Researcher: What surface does the binder cover?

Modeller: A mostly helical face of a four helix bundle protein from Bacteroidales, where hydrophobic side chains and small serines lie among charged residues. The 65-residue minibinder meets it with two helices and their connecting loop. Every structure and binding outcome here is computed, with no measurement behind it.

Researcher: The target sequence is: MEKSDSKTKSFKDLVVWQKAHAFVLNIYQQVKIFPEDYQALVGDMLCESATAIATNIVGGYKKKDRDEKLLFLTTAQEALEECRYYITLATDLNLLDSFQAEELENNLNEVSYLLNSYARSIRRRKENEPRKDKEEDSSKD

The starting binder, our first reference, is: MTREEERQARIRQIREMMAILKFIRKEIRKQKKGGLDPEEKEFVLEALGEDYQDLKAELAQLEAE

Backbone model:
Amino acid sequence: MEKSDSKTKSFKDLVVWQKAHAFVLNIYQQVKIFPEDYQALVGDMLCESATAIATNIVGGYKKKDRDEKLLFLTTAQEALEECRYYITLATDLNLLDSFQAEELENNLNEVSYLLNSYARSIRRRKENEPRKDKEEDSSKD
Amino acid sequence: MTREEERQARIRQIREMMAILKFIRKEIRKQKKGGLDPEEKEFVLEALGEDYQDLKAELAQLEAE
Repeated sequence: MEKSDSKTKSFKDLVVWQKAHAFVLNIYQQVKIFPEDYQALVGDMLCESATAIATNIVGGYKKKDRDEKLLFLTTAQEALEECRYYITLATDLNLLDSFQAEELENNLNEVSYLLNSYARSIRRRKENEPRKDKEEDSSKD
Repeated sequence: MTREEERQARIRQIREMMAILKFIRKEIRKQKKGGLDPEEKEFVLEALGEDYQDLKAELAQLEAE
């Protein structure tokens, strides 16, 4: 049985996407347990912010331009922090117990570290400037 | 909250973050093709390793106090 030797890279090969996708699935599973009234409120916000993390990672992966790629990755970082807030809100509203909240926070932290390091790798490789312009220094007052 | 309680809480937090970093670095290393360019992968592994070492140094300082 012979496997095609396609070298086509996919966003599915990114560890950061794999962890983000698994987190999104976990969020959807947790929201299904919320009381029905909260699903349409906090639940929708959780699902939307979580999904935005993964979709912006995908969007950024496709871009060749450094600044366009960073725009998507920064948007994913913002969605991640929004999602962290909604986990806190859901916990304070007793929609998640402390164990459920801790598991989600740990999964989100995995994504956060990966996303931050990935964004830094993109930012660094495009900014090989020898010097910067001006330094704030000395006592001017 | 007492100073000792804050210290212990930070120690627990650092240990959790170090475990997370260790685990995701292993995940990245295990992938034959991670979707990242080889240079990106090397940089990401180094950046995560530096984050780990920074936390380890802070932990050692807290435990010595």

Each variant is made from the reference, the best design so far, and compared with it. Is the binder mutation Ile24Tyr tolerated without loss of affinity?

Modeller: Yes, and predicted affinity even improves greatly. In helix 1, Ile24 rests against the target's Glu110 and Leu114. Tyrosine keeps Leu114, reaches the target's Val15 and Lys19, and hydrogen-bonds to Glu110. A ring tipped with a hydroxyl probably suits this partly greasy, partly charged patch, although binder Glu27 loses its salt bridge to Lys19. This becomes the reference.

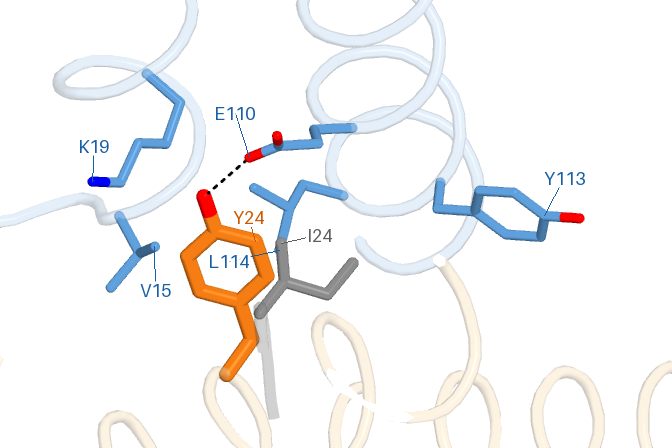
Ile24Tyr beside target Val15, Lys19, Glu110 and Leu114, with the old side chain gray, the new one orange and target residues blue. Dashes in these pictures mark polar contacts in a single prediction; only those that persist from model to model count as bonds in the text.

Researcher: Does the variant with Tyr24Met, Leu36Tyr and Phe43Leu bind less or more avidly than the reference?

Modeller: Less avidly, by prediction. Methionine gives up the target's Val15 and Lys19 and the hydrogen bond to Glu110. In the loop, Tyr36 keeps target Leu14 and Tyr118 and adds Val15 and a hydrogen bond to the Val16 backbone, while Leu43 in helix 2 keeps the phenylalanine's partners. Losing Tyr24 plausibly outweighs the gains, but it is not tested alone here.

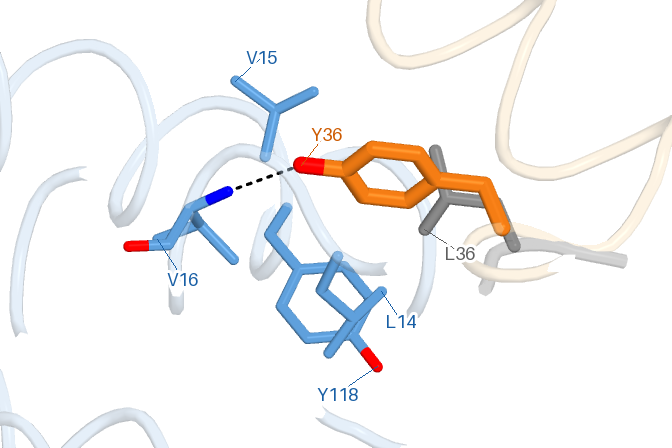
Leu36Tyr beside target Leu14, Val15, Val16 and Tyr118.

Researcher: Good or bad for binding: Glu16Asp, Leu21Phe and Leu48Tyr?

Modeller: Very bad, in the prediction. Position 16 has little contact to lose. Leu21 in helix 1 lies on target Tyr113, and Leu48 in helix 2 on target Ser117. Both new rings reach Leu114 and Ser117, and the binder shifts, parting its Leu36 from target Lys9 and Tyr118 and its Asp37 from Arg125. The added bulk may not fit the original seating.

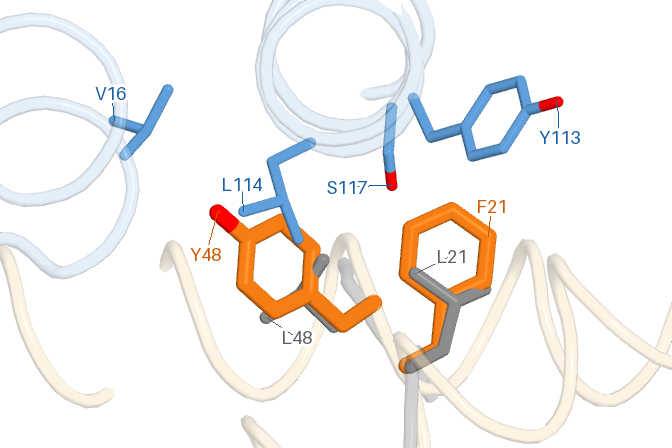
Leu48Tyr and Leu21Phe near target Tyr113, Leu114 and Ser117, with the old binder laid onto the new pose.

Researcher: Is the binder worse after Gln31Gly and Glu46Asp?

Modeller: Yes, it is predicted to bind far worse. Gln31 in the loop only grazes target Asp13 and Val15, and glycine makes no lasting contact. Glu46 in helix 2 forms a salt bridge to target Arg124, which the shorter aspartate scarcely reaches. The backbone of binder Leu36 also loses its hydrogen bond to Lys9. Shorter reach and a floppier loop could both contribute.

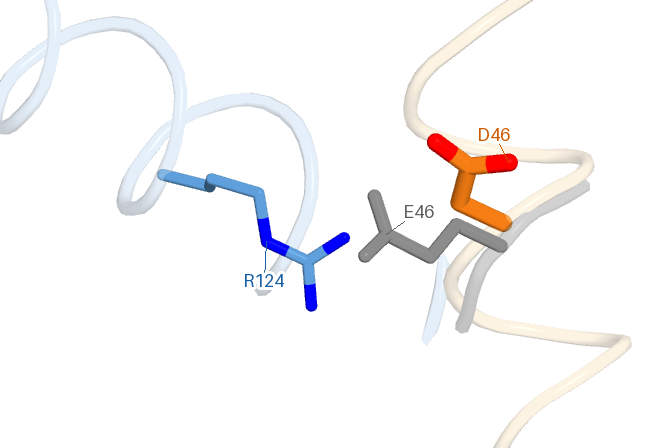
Glu46Asp beside target Arg124.

Researcher: Which better describes the variant with Ile28Phe and Gly35Leu, a stronger binder or a weaker one?

Modeller: A much weaker one, as modelled, with no reliable placement on the target. In the reference, Ile28 in helix 1 sits against target Val15, and the loop backbone at Gly35 hydrogen-bonds to target Asp13 and Tyr61. Leucine may disfavor a turn that glycine allows, or phenylalanine may crowd Val15.

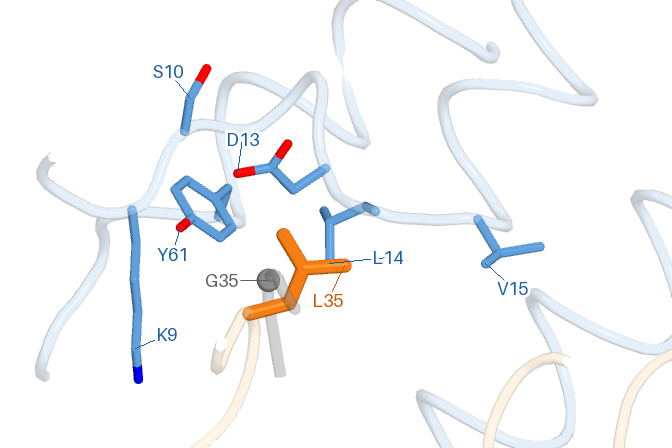
Gly35Leu near target Asp13, Leu14, Val15 and Tyr61.

Researcher: Does the variant with Gly34Thr and Asp37Glu retain less affinity than the reference?

Modeller: No, it is predicted to hold more. Loop position 34 skims the target either way, at Lys9 and Asp13 before and Asp13 and Leu14 after. Glu37 gives up the aspartate's salt bridge to target Arg125 and only brushes Lys9. These contacts do not explain the gain. Both mutations join Tyr24 in the reference.

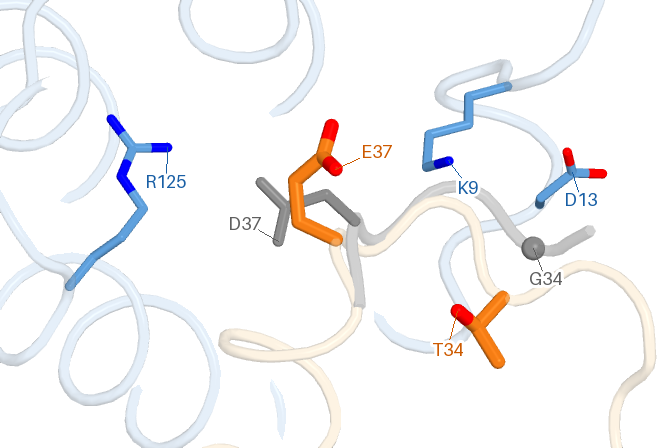
Asp37Glu and Gly34Thr near target Lys9, Asp13 and Arg125.

Researcher: Are Glu40Gln and Leu48Lys tolerated without loss of affinity?

Modeller: No, predicted affinity falls sharply, and the binding position becomes uncertain. In helix 2 of the reference, Glu40 lies against target Ile122 and pairs with Arg125, while Leu48 covers target Leu114 and Ser117. Glutamine removes the pairing charge, and lysine brings a charge to a hydrophobic contact. Either could be responsible.

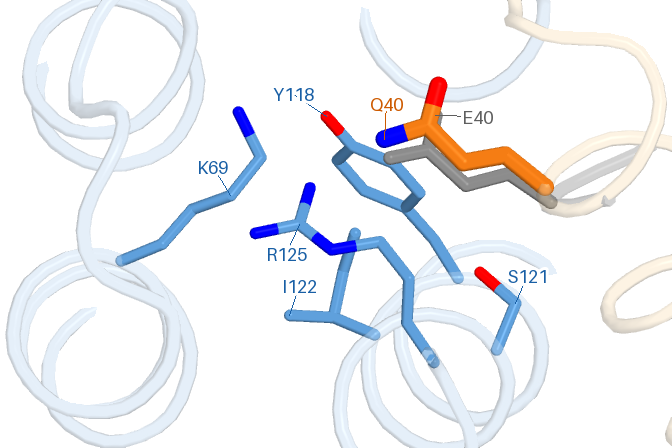
Glu40Gln near target Ile122 and Arg125, with the variant laid onto the reference pose.

Researcher: With Thr34Asn, Glu40Thr and Phe43Asp, does it bind less or more avidly?

Modeller: Far less avidly, in a prediction that settles on no clear arrangement. Thr34 has only glancing contacts, but threonine at 40 cannot form the salt bridge to target Arg125. Aspartate at 43 removes a ring lying across target Ser121 and Arg124. A negative charge near these arginines apparently cannot make up for what is removed.

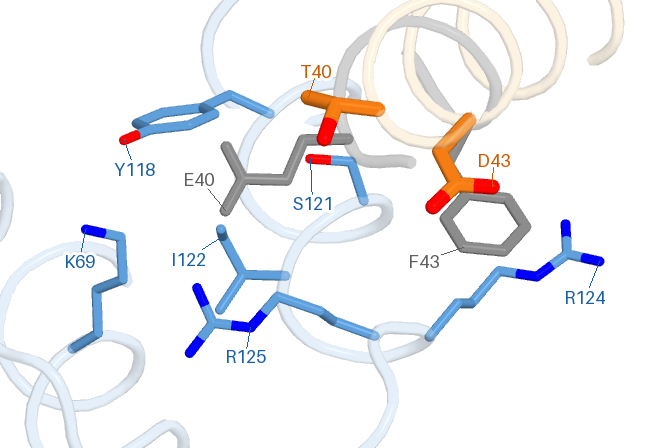
Glu40Thr and Phe43Asp near target Ser121, Ile122, Arg124 and Arg125, with the variant laid onto the reference pose.

Researcher: Is Tyr24Leu alone good or bad for binding?

Modeller: Bad, as computed. Leucine still touches target Glu110 and Leu114, but misses Val15 and Lys19 and has no hydroxyl for Glu110. Binder Glu27 regains its salt bridge to Lys19, while Glu50 loses one to target Arg124. This single change suggests that hydrophobicity at 24 is no substitute for tyrosine's reach and hydrogen bond.

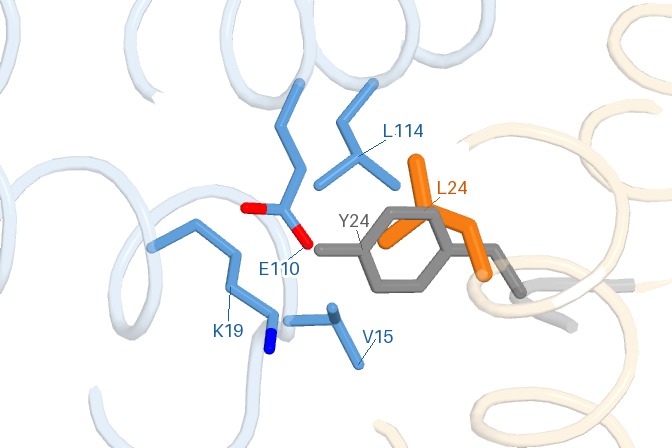
Tyr24Leu beside target Val15, Lys19, Glu110 and Leu114.

Researcher: Is the binder worse after Glu16Ile?

Modeller: No, it is expected to bind about the same. Neither side chain at this helix 1 position holds a steady contact with the target, which probably explains the indifference. Binder Glu50 loses its salt bridge to target Arg120 without evident cost. The reference stays.

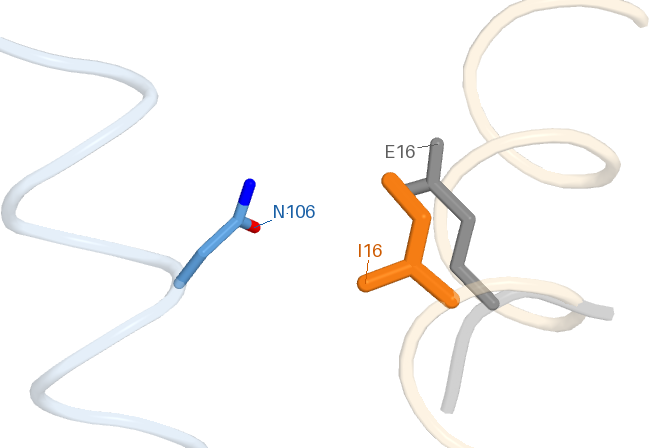
Glu16Ile near target Asn106.

Researcher: Do Glu50Asn and Leu55Phe make a stronger binder or a weaker one?

Modeller: A far weaker one, by prediction, with no dependable docking. Glu50 in helix 2 bridges target Arg120 and Arg124, and neutral asparagine cannot match that attraction. Leu55 just reaches target Tyr113, where a larger ring might interfere. The two effects cannot be separated.

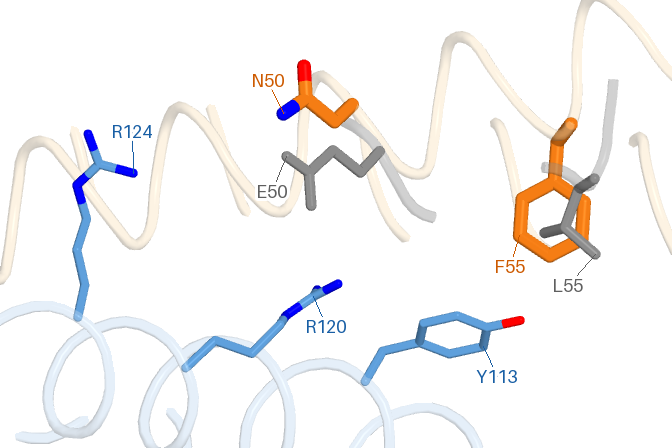
Glu50Asn and Leu55Phe near target Tyr113, Arg120 and Arg124.

Researcher: Does the variant with Ile20Gln, Gln31Arg and Phe43Leu retain less affinity?

Modeller: No, its predicted affinity is about the same. Gln20 leans on target Glu110 as isoleucine does. Arg31 firms up a faint contact with target Val15 and hydrogen-bonds to Gln18. Leu43 keeps target Ser121 and Arg124 and adds Arg125, but binder Glu46 loses its salt bridge to Arg124. Gains and losses may cancel, and nothing is carried forward.

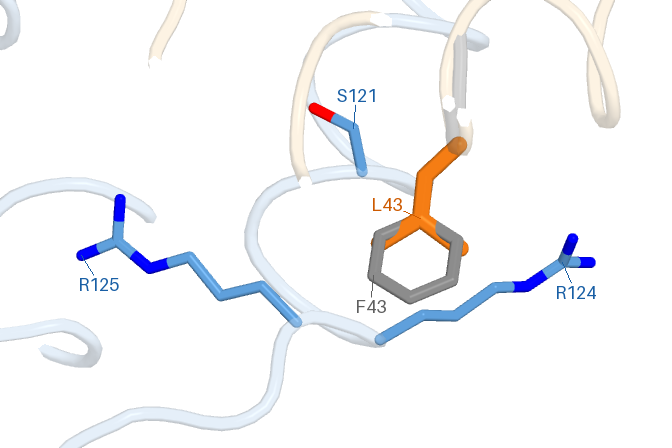
Phe43Leu beside target Ser121, Arg124 and Arg125.

Researcher: Is Lys33Asn tolerated?

Modeller: Yes, with modelled affinity essentially unchanged. This loop lysine brushes target Asp5, Lys7 and Asp13, and asparagine brushes Ser6, Thr8 and Asp13. Such light contacts seem to make little use of the charge. The reference keeps lysine.

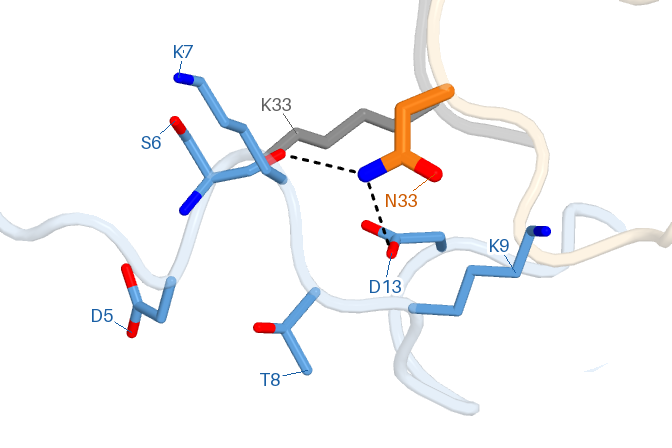
Lys33Asn near target Asp5, Ser6, Lys7, Thr8 and Asp13.

Researcher: Does combining Glu16Ile, Met17Asn and Phe43Leu make it bind less or more avidly?

Modeller: More avidly, the prediction says. Met17 in helix 1 rests on target Asn109 and Tyr113, whereas asparagine both touches Tyr113 and hydrogen-bonds to it. Ile16 grazes target Asn106, which gains a hydrogen bond from binder Gln13, and Leu43 again adds Arg125. Asn17 is a tempting explanation, since the other two appear in neutral variants, but it is not isolated. All three enter the reference.

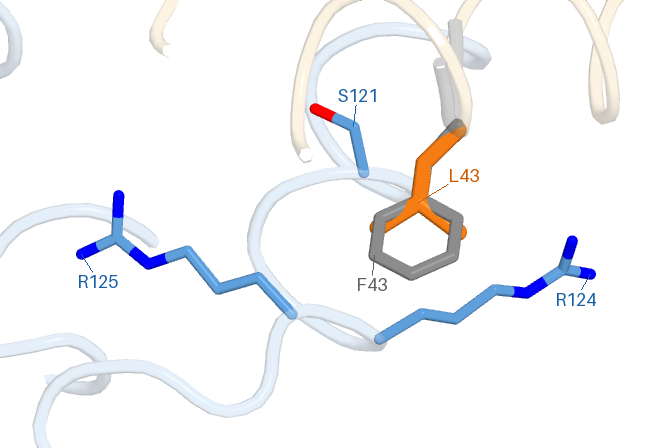
Phe43Leu against target Ser121, Arg124 and Arg125.

Researcher: Good or bad for binding: Asn17Phe, Tyr24Leu and Glu50Gly?

Modeller: Bad, as modelled. Phe17 touches target Asn109 and Tyr113 without the hydrogen bond, Leu24 again loses Val15, Lys19 and the bond to Glu110, and Gly50 abandons both target arginines, Arg120 and Arg124. Tyr24Leu is unfavorable alone, so it probably contributes, while the others' share is unknown.

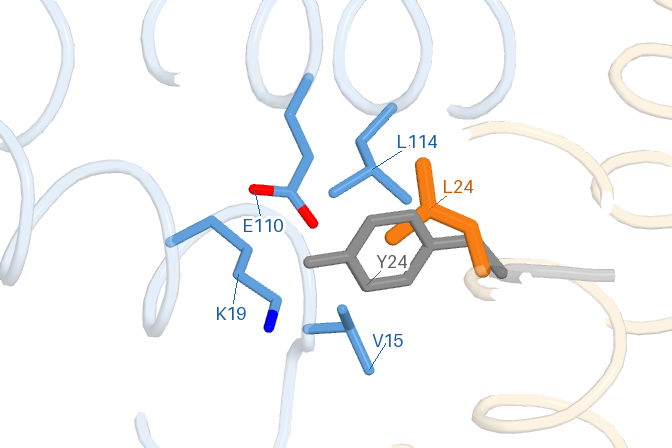
Tyr24Leu among target Val15, Lys19, Glu110 and Leu114.

Researcher: Is the binder worse after Val44Glu, Leu48Arg and Leu55Val?

Modeller: Yes, predicted binding is far worse, and no trustworthy complex emerges. In helix 2 of the reference, Val44 and Leu48 close over target Ser117, with Leu48 also on Tyr113 and Leu55 at that ring's fringe. Burying two long, charged side chains there is probably costly in both space and lost hydration.

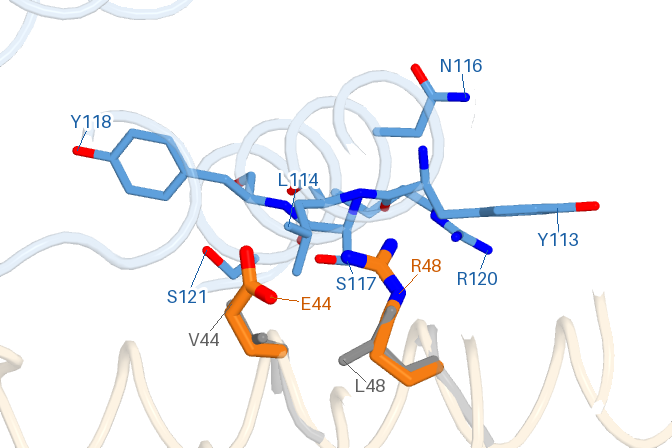
Val44Glu and Leu48Arg near target Tyr113, Leu114 and Ser117, with the variant laid onto the reference pose.

Researcher: Which describes the variant with Asn17Trp, Tyr24Lys and Lys33Thr, stronger or weaker?

Modeller: Much weaker in the prediction, with its placement unresolved. Tryptophan puts a large ring where Asn17 bonds to target Tyr113. Lysine at 24 removes the aromatic packing and brings a like charge toward target Lys19. Threonine replaces Lys33, which here hydrogen-bonds to the backbone of target Ser6. Any of these could matter.

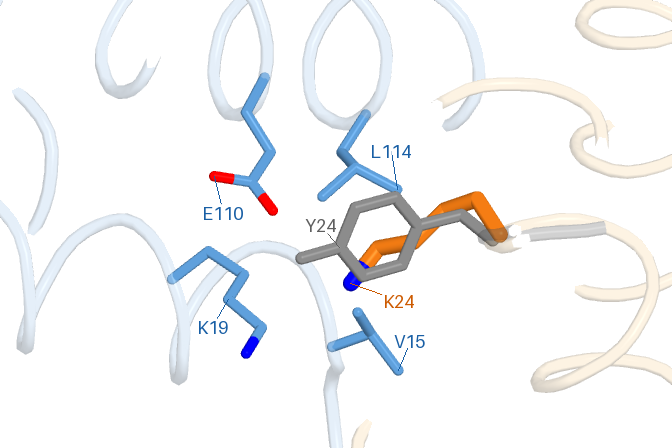
Tyr24Lys near target Val15, Lys19, Glu110 and Leu114, with the variant laid onto the reference pose.

Researcher: Which design ranks best overall?

Modeller: The one carrying Glu16Ile, Met17Asn, Ile24Tyr, Gly34Thr, Asp37Glu and Phe43Leu. It is predicted to bind far better than the start, with a confidently modelled interface. Its sequence is: MTREEERQARIRQIRINMAILKFYRKEIRKQKKTGLEPEEKELVLEALGEDYQDLKAELAQLEAE

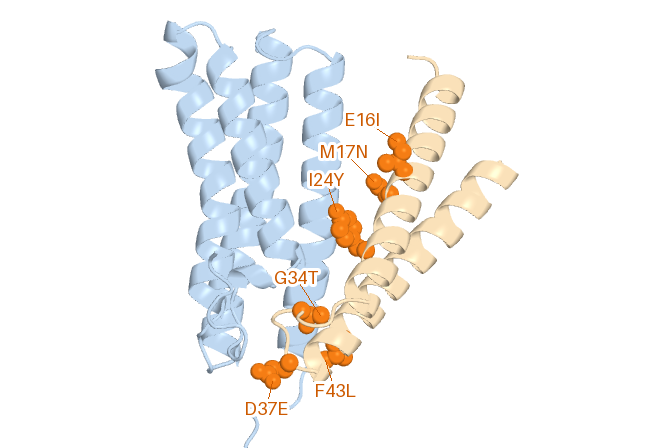
The whole final complex, with the target pale blue, the binder pale orange and side chains that differ from the start as orange spheres.

Researcher: What does this target want from a binder?

Modeller: The predictions most clearly favor tyrosine at binder position 24, spanning target Val15, Lys19 and Leu114 and bonding to Glu110. The rest is inferred from contacts and combined mutations. Moderately sized aliphatic residues at 21, 44 and 48 suit the target's Tyr113 and Ser117, with Asn17 offering Tyr113 a hydrogen bond. Ile28 covers target Val15, Gly35 lets the loop backbone approach Tyr61, and Leu36 covers Leu14 and Tyr118. Acidic residues at 40, 50 and 51 complement target Arg120, Arg124 and Arg125, with leucine or phenylalanine at 43 packed alongside.

Positions 16 and 33 accept the single changes tried. The predictions disfavor variants that replace Tyr24, put charges or large rings against Ser117, add bulk at 28 and 35 together, or strip the negative charge from 40 or 50.